Biochemist: The target is a polyketide cyclase / dehydrase and lipid transport protein from Saccharomonospora.

Target sequence: MITITHTQTVGASPDQWEHCLERLERKARAPMGFVPAIVGCSVLAEYDDGFLRRIELPDGTRLRERVFVHSADHFVFDQVDDPDLTAIENRLTVSEGEIRFTIRVTLSAKGTERAFGDVEWFRGTHDYFGSTVESIVAGLAAHRD

Starting 63-residue minibinder: SEEEELQELFEELIEELKSSSSENSPFGLSPNSKIEFDPSVPVNPAKIIRLSRARILRRRLKK

This is the structural model for those sequences.
Amino acid sequence: MITITHTQTVGASPDQWEHCLERLERKARAPMGFVPAIVGCSVLAEYDDGFLRRIELPDGTRLRERVFVHSADHFVFDQVDDPDLTAIENRLTVSEGEIRFTIRVTLSAKGTERAFGDVEWFRGTHDYFGSTVESIVAGLAAHRD
Amino acid sequence: SEEEELQELFEELIEELKSSSSENSPFGLSPNSKIEFDPSVPVNPAKIIRLSRARILRRRLKK
Repeated sequence: MITITHTQTVGASPDQWEHCLERLERKARAPMGFVPAIVGCSVLAEYDDGFLRRIELPDGTRLRERVFVHSADHFVFDQVDDPDLTAIENRLTVSEGEIRFTIRVTLSAKGTERAFGDVEWFRGTHDYFGSTVESIVAGLAAHRD
Repeated sequence: SEEEELQELFEELIEELKSSSSENSPFGLSPNSKIEFDPSVPVNPAKIIRLSRARILRRRLKK
């Protein structure tokens, strides 16, 4: 299995940790404004350990994601409808006096095979999640008036 | 071993990724961005080998 990891510093001081956690949960339930590629989102079901959401992409594609909330700083988005991805993980950490956000993407067996056969698709996938992390971090750091 | 062959093919994939897109990627392969491969998990190693060889051949023919 191929795994892609992107990490960036959130431009917020560590004393804003609880604010960043609140925004991370808000993003998981309403990603519009954090993730540019998501134009719609509905929470379809609630569970003890998370929820099921359906996101909409600009081309009208709708994808279900089973979201596991392991802790306020650790979300796993199991990919129900994407044949090339198994899971996307979101994690906030404090390291060396700063807040960091990590996205970790695990390709499925099919997605791993596709990466070996199609380097342009793989590059696009890698770069997409890199730019997505950049947008998420900006949203996590944003101040509320 | 089969896992060693898959690991070598992964390293070739990463080199191709670096050389073909190169400096244009703002996220490159840096401490902030990583690509990892676990060869013990793939469900179809023969398919990965076949697809990798076809990719390498296409790259060589472009040159």

How does it sit?

Structural biologist: Nothing here comes from an assay; a model predicts every structure and effect on binding. The binder's strand, S33 to D38, pairs backbone to backbone with the target's first strand. Its two helices flank target F116, and its loop around F27 reaches along the target helix toward E134.

Biochemist: The first trial is L17->E/I48->M. Binder L17, in the first helix, packs against target V119, F122 and R123; I48, in the second, against target E113 and F116.

Structural biologist: That is a large predicted loss. E17 forms a salt bridge with target R123 but leaves F122, while M48 keeps its partners. Charge may replace leucine poorly, though either mutation could be responsible.

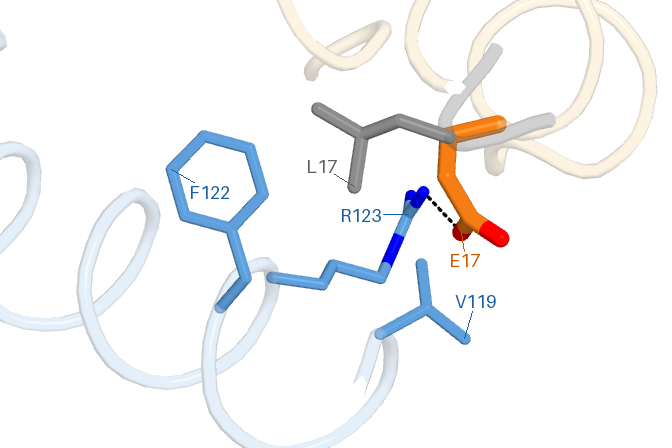
L17->E beside target V119, F122 and R123, with the old side chain gray, the new orange and the target blue. In every panel, a dashed line is a polar contact in that particular model; the description keeps to bonds found in a majority of the models.

Biochemist: What about D38->V/L51->H? Strand residue D38 hydrogen-bonds to target M1 through its backbone, and L51, in the second helix, rests on target E113.

Structural biologist: The pair is expected to hurt. V38 keeps the backbone bond and H51 adds target G117, but binder F27 slips off target G130 and S131. The cause is unclear.

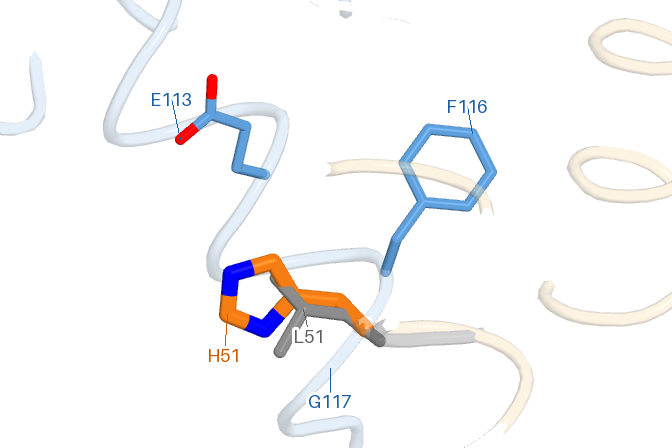
L51->H with target E113, F116 and G117.

Biochemist: And S25->V/G28->H, in the loop? S25 hydrogen-bonds to target D127, and G28 grazes target H126.

Structural biologist: It is far less likely to bind, by the model, which finds no reliable placement for it. New contacts cannot be read, but valine lacks serine's hydroxyl and histidine might crowd the loop.

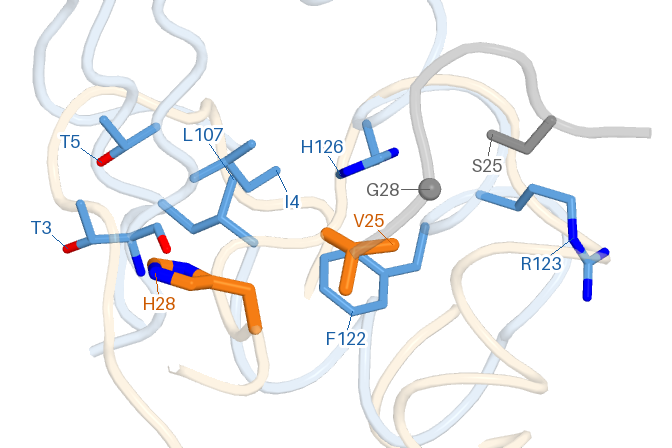
S25->V/G28->H laid onto the earlier pose, near target F122, R123 and H126.

Biochemist: Next is L6->S/S20->E, in the first helix. L6 brushes target F116; S20 hydrogen-bonds to target R123.

Structural biologist: Expect reduced affinity. S6 still only brushes F116. E20 bridges to R123 but lies near target E120, whose like charge may offset the attraction.

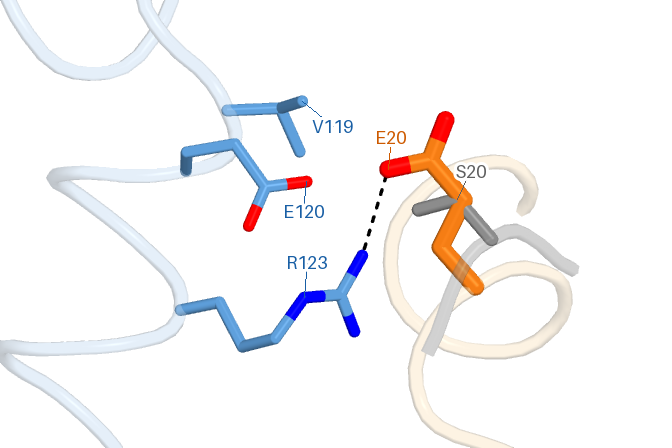
S20->E with target V119, E120 and R123.

Biochemist: How about S21->E/E36->Y? Loop residue S21 skims target R123, and strand residue E36 pairs with target T3.

Structural biologist: No real change is predicted. E21 has no lasting contact, and Y36 keeps the pairing, which runs through the backbone.

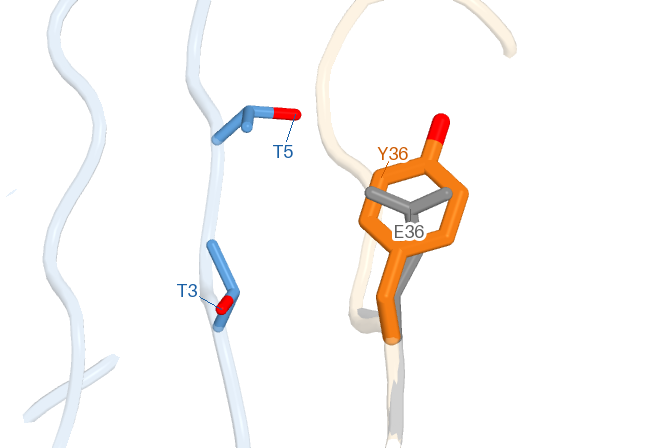
E36->Y with target T3 and T5.

Biochemist: Then F10->N/S20->K? F10, in the first helix, lies against target I2 and F116, and S20 has its bond to target R123.

Structural biologist: This is a predicted loss. K20 forms a salt bridge with target E120 and leans on R123, while N10 loses I2. Removing an aromatic ring from this greasy patch plausibly contributes.

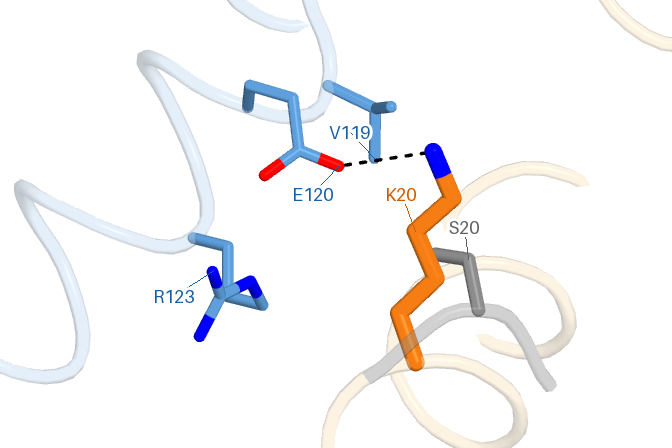
S20->K with target V119, E120 and R123.

Biochemist: What of N24->K/G28->P, in the loop? N24 has no regular partner, and G28 grazes target H126.

Structural biologist: It is more likely to bind, by the model, and becomes the current lead. Neither new residue holds a target contact, though binder K34 now packs against target T5. Proline may steady the loop, but the mutations' effects cannot be separated.

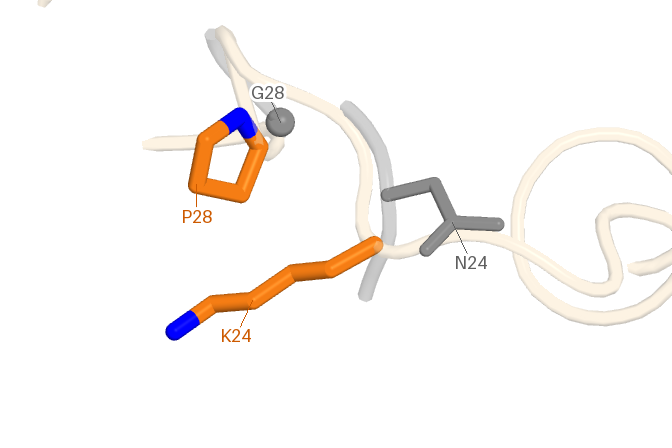
G28->P and N24->K, with no target residue close enough to draw.

Biochemist: On that lead, F10->L/F37->M? F10 meets target I2 and F116; strand residue F37 meets both, plus target M1.

Structural biologist: The pair is expected to reduce affinity sharply. Both replacements keep the same partners, so I infer that at least one position needs a ring's broad, rigid surface.

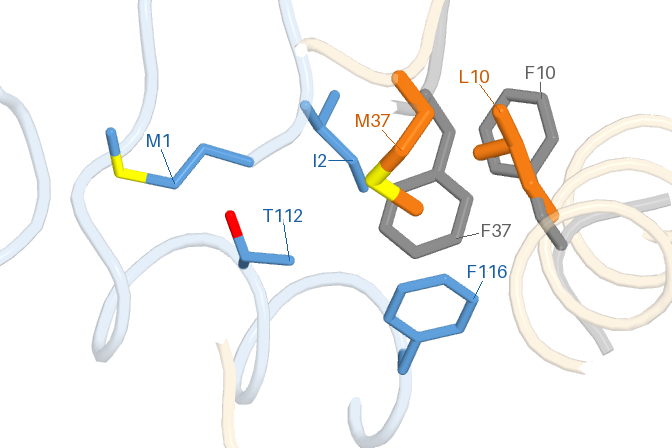
F37->M and F10->L with target M1, I2, T112 and F116.

Biochemist: And F10->W/D38->L, at the ring against target I2 and F116 and the backbone link to M1?

Structural biologist: That is expected to hurt. W10 also reaches target F122 and L38 keeps the link, but binder L13 loses target A115. Tryptophan may be too bulky, or losing aspartate may matter.

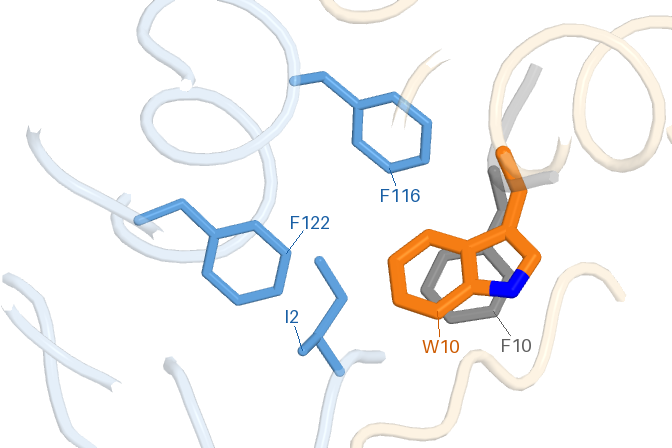
F10->W with target I2, F116 and F122.

Biochemist: Next, L13->Y/I48->A. L13, in the first helix, nestles among target A115, F116, V119 and F122; I48 covers target E113 and F116.

Structural biologist: A large loss is predicted. Y13 adds a hydrogen bond to A115's backbone, while A48 loses E113. Both size changes could spoil the fit around F116.

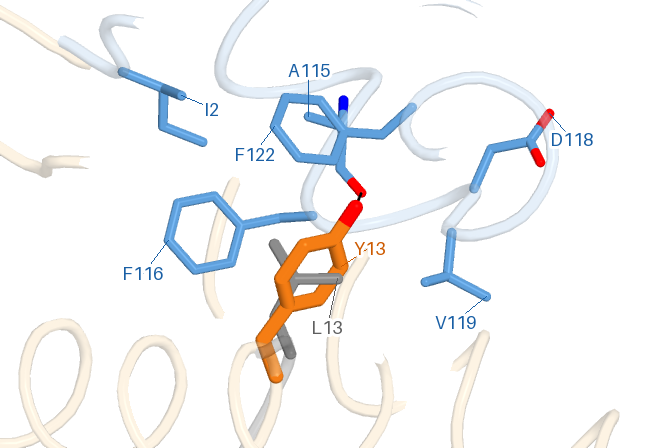
L13->Y with target A115, F116, V119 and F122.

Biochemist: What about I35->V/L51->V? Strand residue I35 touches target F122 and H126, and L51 touches target E113.

Structural biologist: Predicted binding is about the same. V35 keeps only F122, and V51 shifts to target F116 and G117. Both sites seem to tolerate a smaller hydrophobic residue.

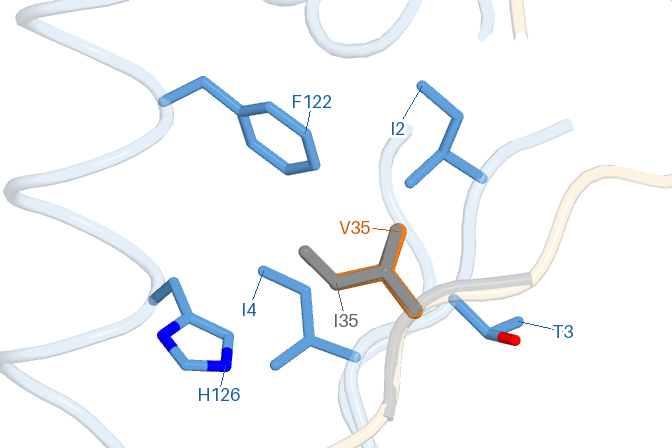
I35->V with target I4, F122 and H126.

Biochemist: And L17->D/P26->H? L17 covers target V119, F122 and R123; loop residue P26 rests on target D127.

Structural biologist: It is much less likely to bind, by the model. D17 has only a salt bridge to R123, H26 barely reaches target H126, and binder F27 leaves target D127 and G130. Lost packing in both places probably outweighs the charge pairing.

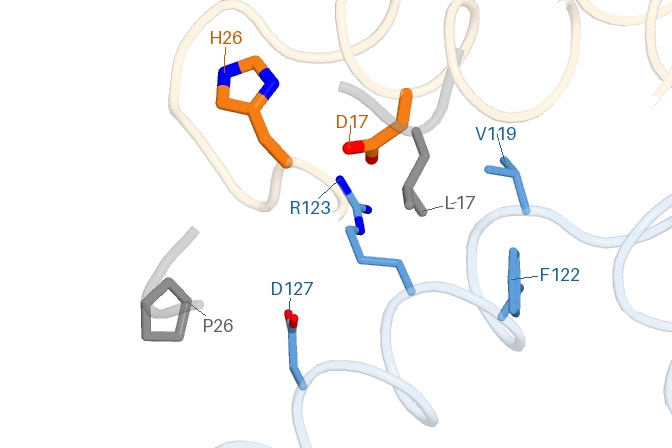
L17->D and P26->H with target V119, F122, R123 and D127.

Biochemist: Now I35->V/I48->F, where I35 meets target F122 and H126, and I48 meets E113 and F116?

Structural biologist: The pair is expected to hurt badly. V35 again loses H126, and F48 adds target T112. Since I35->V seemed tolerated earlier, suspicion falls on F48, perhaps the wrong shape for isoleucine's space.

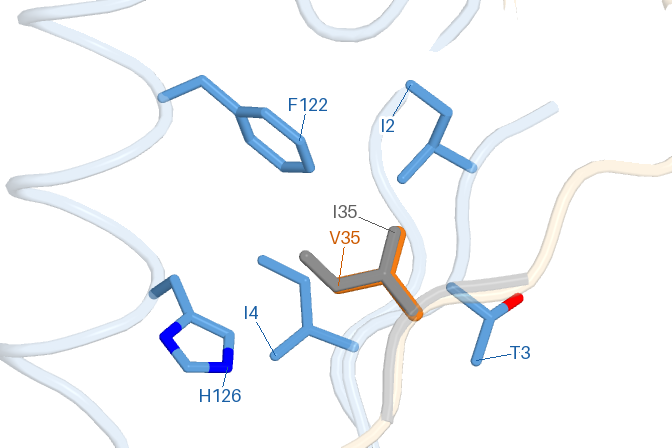
I35->V with target I2, F122 and H126.

Biochemist: Then L13->Q/R55->K? L13 sits among target A115, F116, V119 and F122, and R55, in the second helix, hydrogen-bonds to F116's backbone.

Structural biologist: That is a predicted loss. Q13 bonds to the backbone of A115 and F116, but K55 hardly reaches F116. A polar amide may suit this hydrophobic site poorly, and lysine may lack arginine's reach.

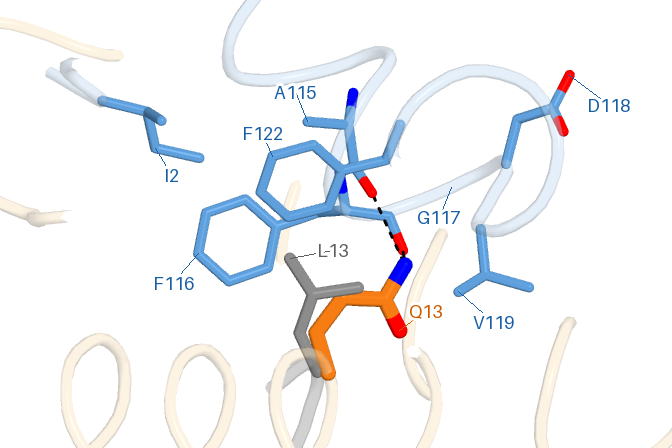
L13->Q with target A115, F116, V119 and F122.

Biochemist: How about E2->I/P42->G? Binder E2, in the first helix, has no steady partner; loop residue P42 grazes target M1 and A109.

Structural biologist: This is expected to enhance affinity, so the current lead now carries both. Their own contacts are unchanged, but binder V41 gains a backbone hydrogen bond to target M1. Glycine's flexibility may allow that, though neither mutation appears alone.

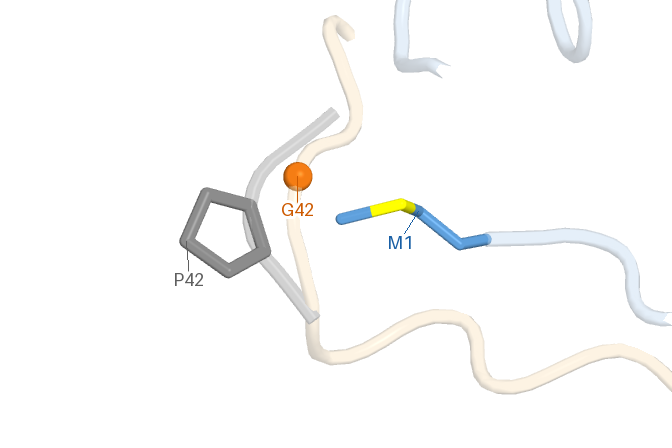
P42->G beside target M1.

Biochemist: From there, L51->A/R60->K, in the second helix? L51 rests on target E113, and R60 has no regular contact.

Structural biologist: It is about as likely to bind, by the model. A51 touches target F116 instead and K60 stays free, so neither original side chain seems essential.

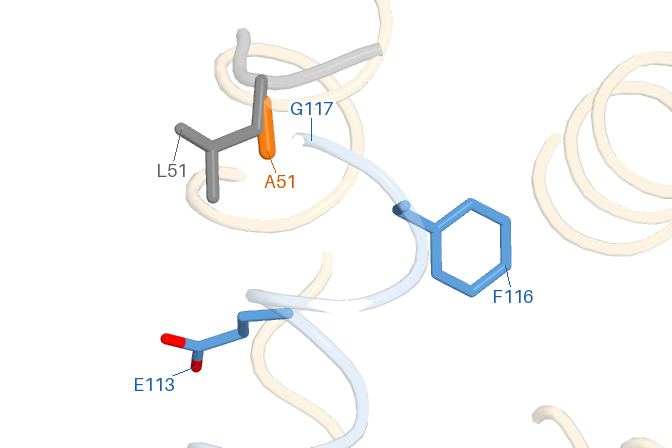
L51->A with target E113, F116 and G117.

Biochemist: And L17->S/F37->Y? L17 packs against target V119, F122 and R123, and F37 against target M1, I2 and F116.

Structural biologist: Affinity is expected to fall. Y37 keeps its partners, whereas S17 barely reaches any. Lost leucine packing is the likelier cause, though tyrosine's hydroxyl could contribute.

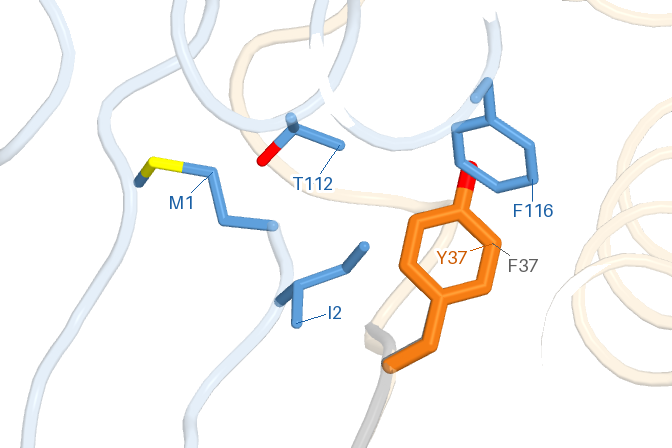
F37->Y with target M1, I2, T112 and F116.

Biochemist: What about S20->L/S21->T? S20 hydrogen-bonds to target R123, and S21 now lies against it.

Structural biologist: Neither gain nor loss is predicted. T21 stays on R123, and L20 packs against it and target V119, perhaps compensating for the hydrogen bond.

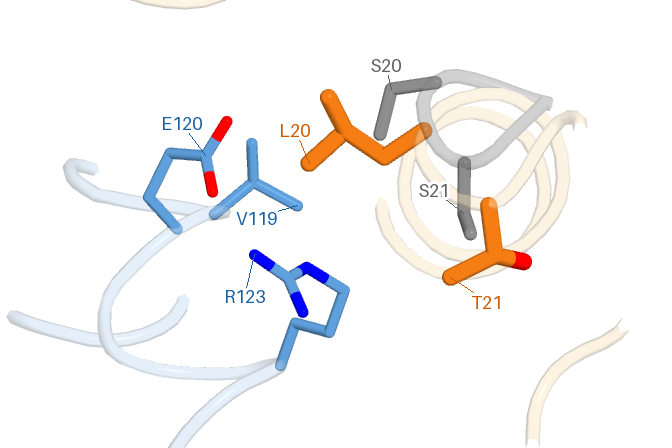
S20->L and S21->T with target V119, E120 and R123.

Biochemist: Which design comes out best?

Structural biologist: The one carrying E2->I/N24->K/G28->P/P42->G. It is more likely to bind than the start, by the model, and its interface is confidently predicted.

Final sequence: SIEEELQELFEELIEELKSSSSEKSPFPLSPNSKIEFDPSVGVNPAKIIRLSRARILRRRLKK

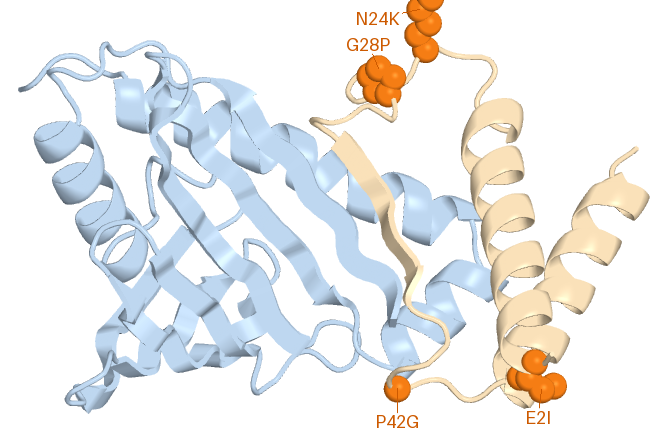
The final complex, target pale blue and binder pale orange, with side chains differing from the start as orange spheres.

Biochemist: So what does this target want from a binder?

Structural biologist: The predictions favor a strand paired with target M1 to T7, and close hydrophobic packing over target I2, F116, V119 and F122. On the binder, that means phenylalanine at 10 and 37, leucine at 13 and 17, and isoleucine at 48. They also favor keeping binder S25 and P26 beside target D127, R55 against the target's backbone, and perhaps D38.

Binder positions 35 and 51 tolerate smaller hydrophobic residues, and 20 accepts serine or leucine, whereas both charged versions come with predicted losses. The predicted gains come from pairs that include proline at 28 or glycine at 42, probably through loop shape. Avoid resizing the central hydrophobic side chains or trading them for polar ones, even for a new salt bridge or hydrogen bond. Since every trial pairs two mutations, each single-position preference remains an inference.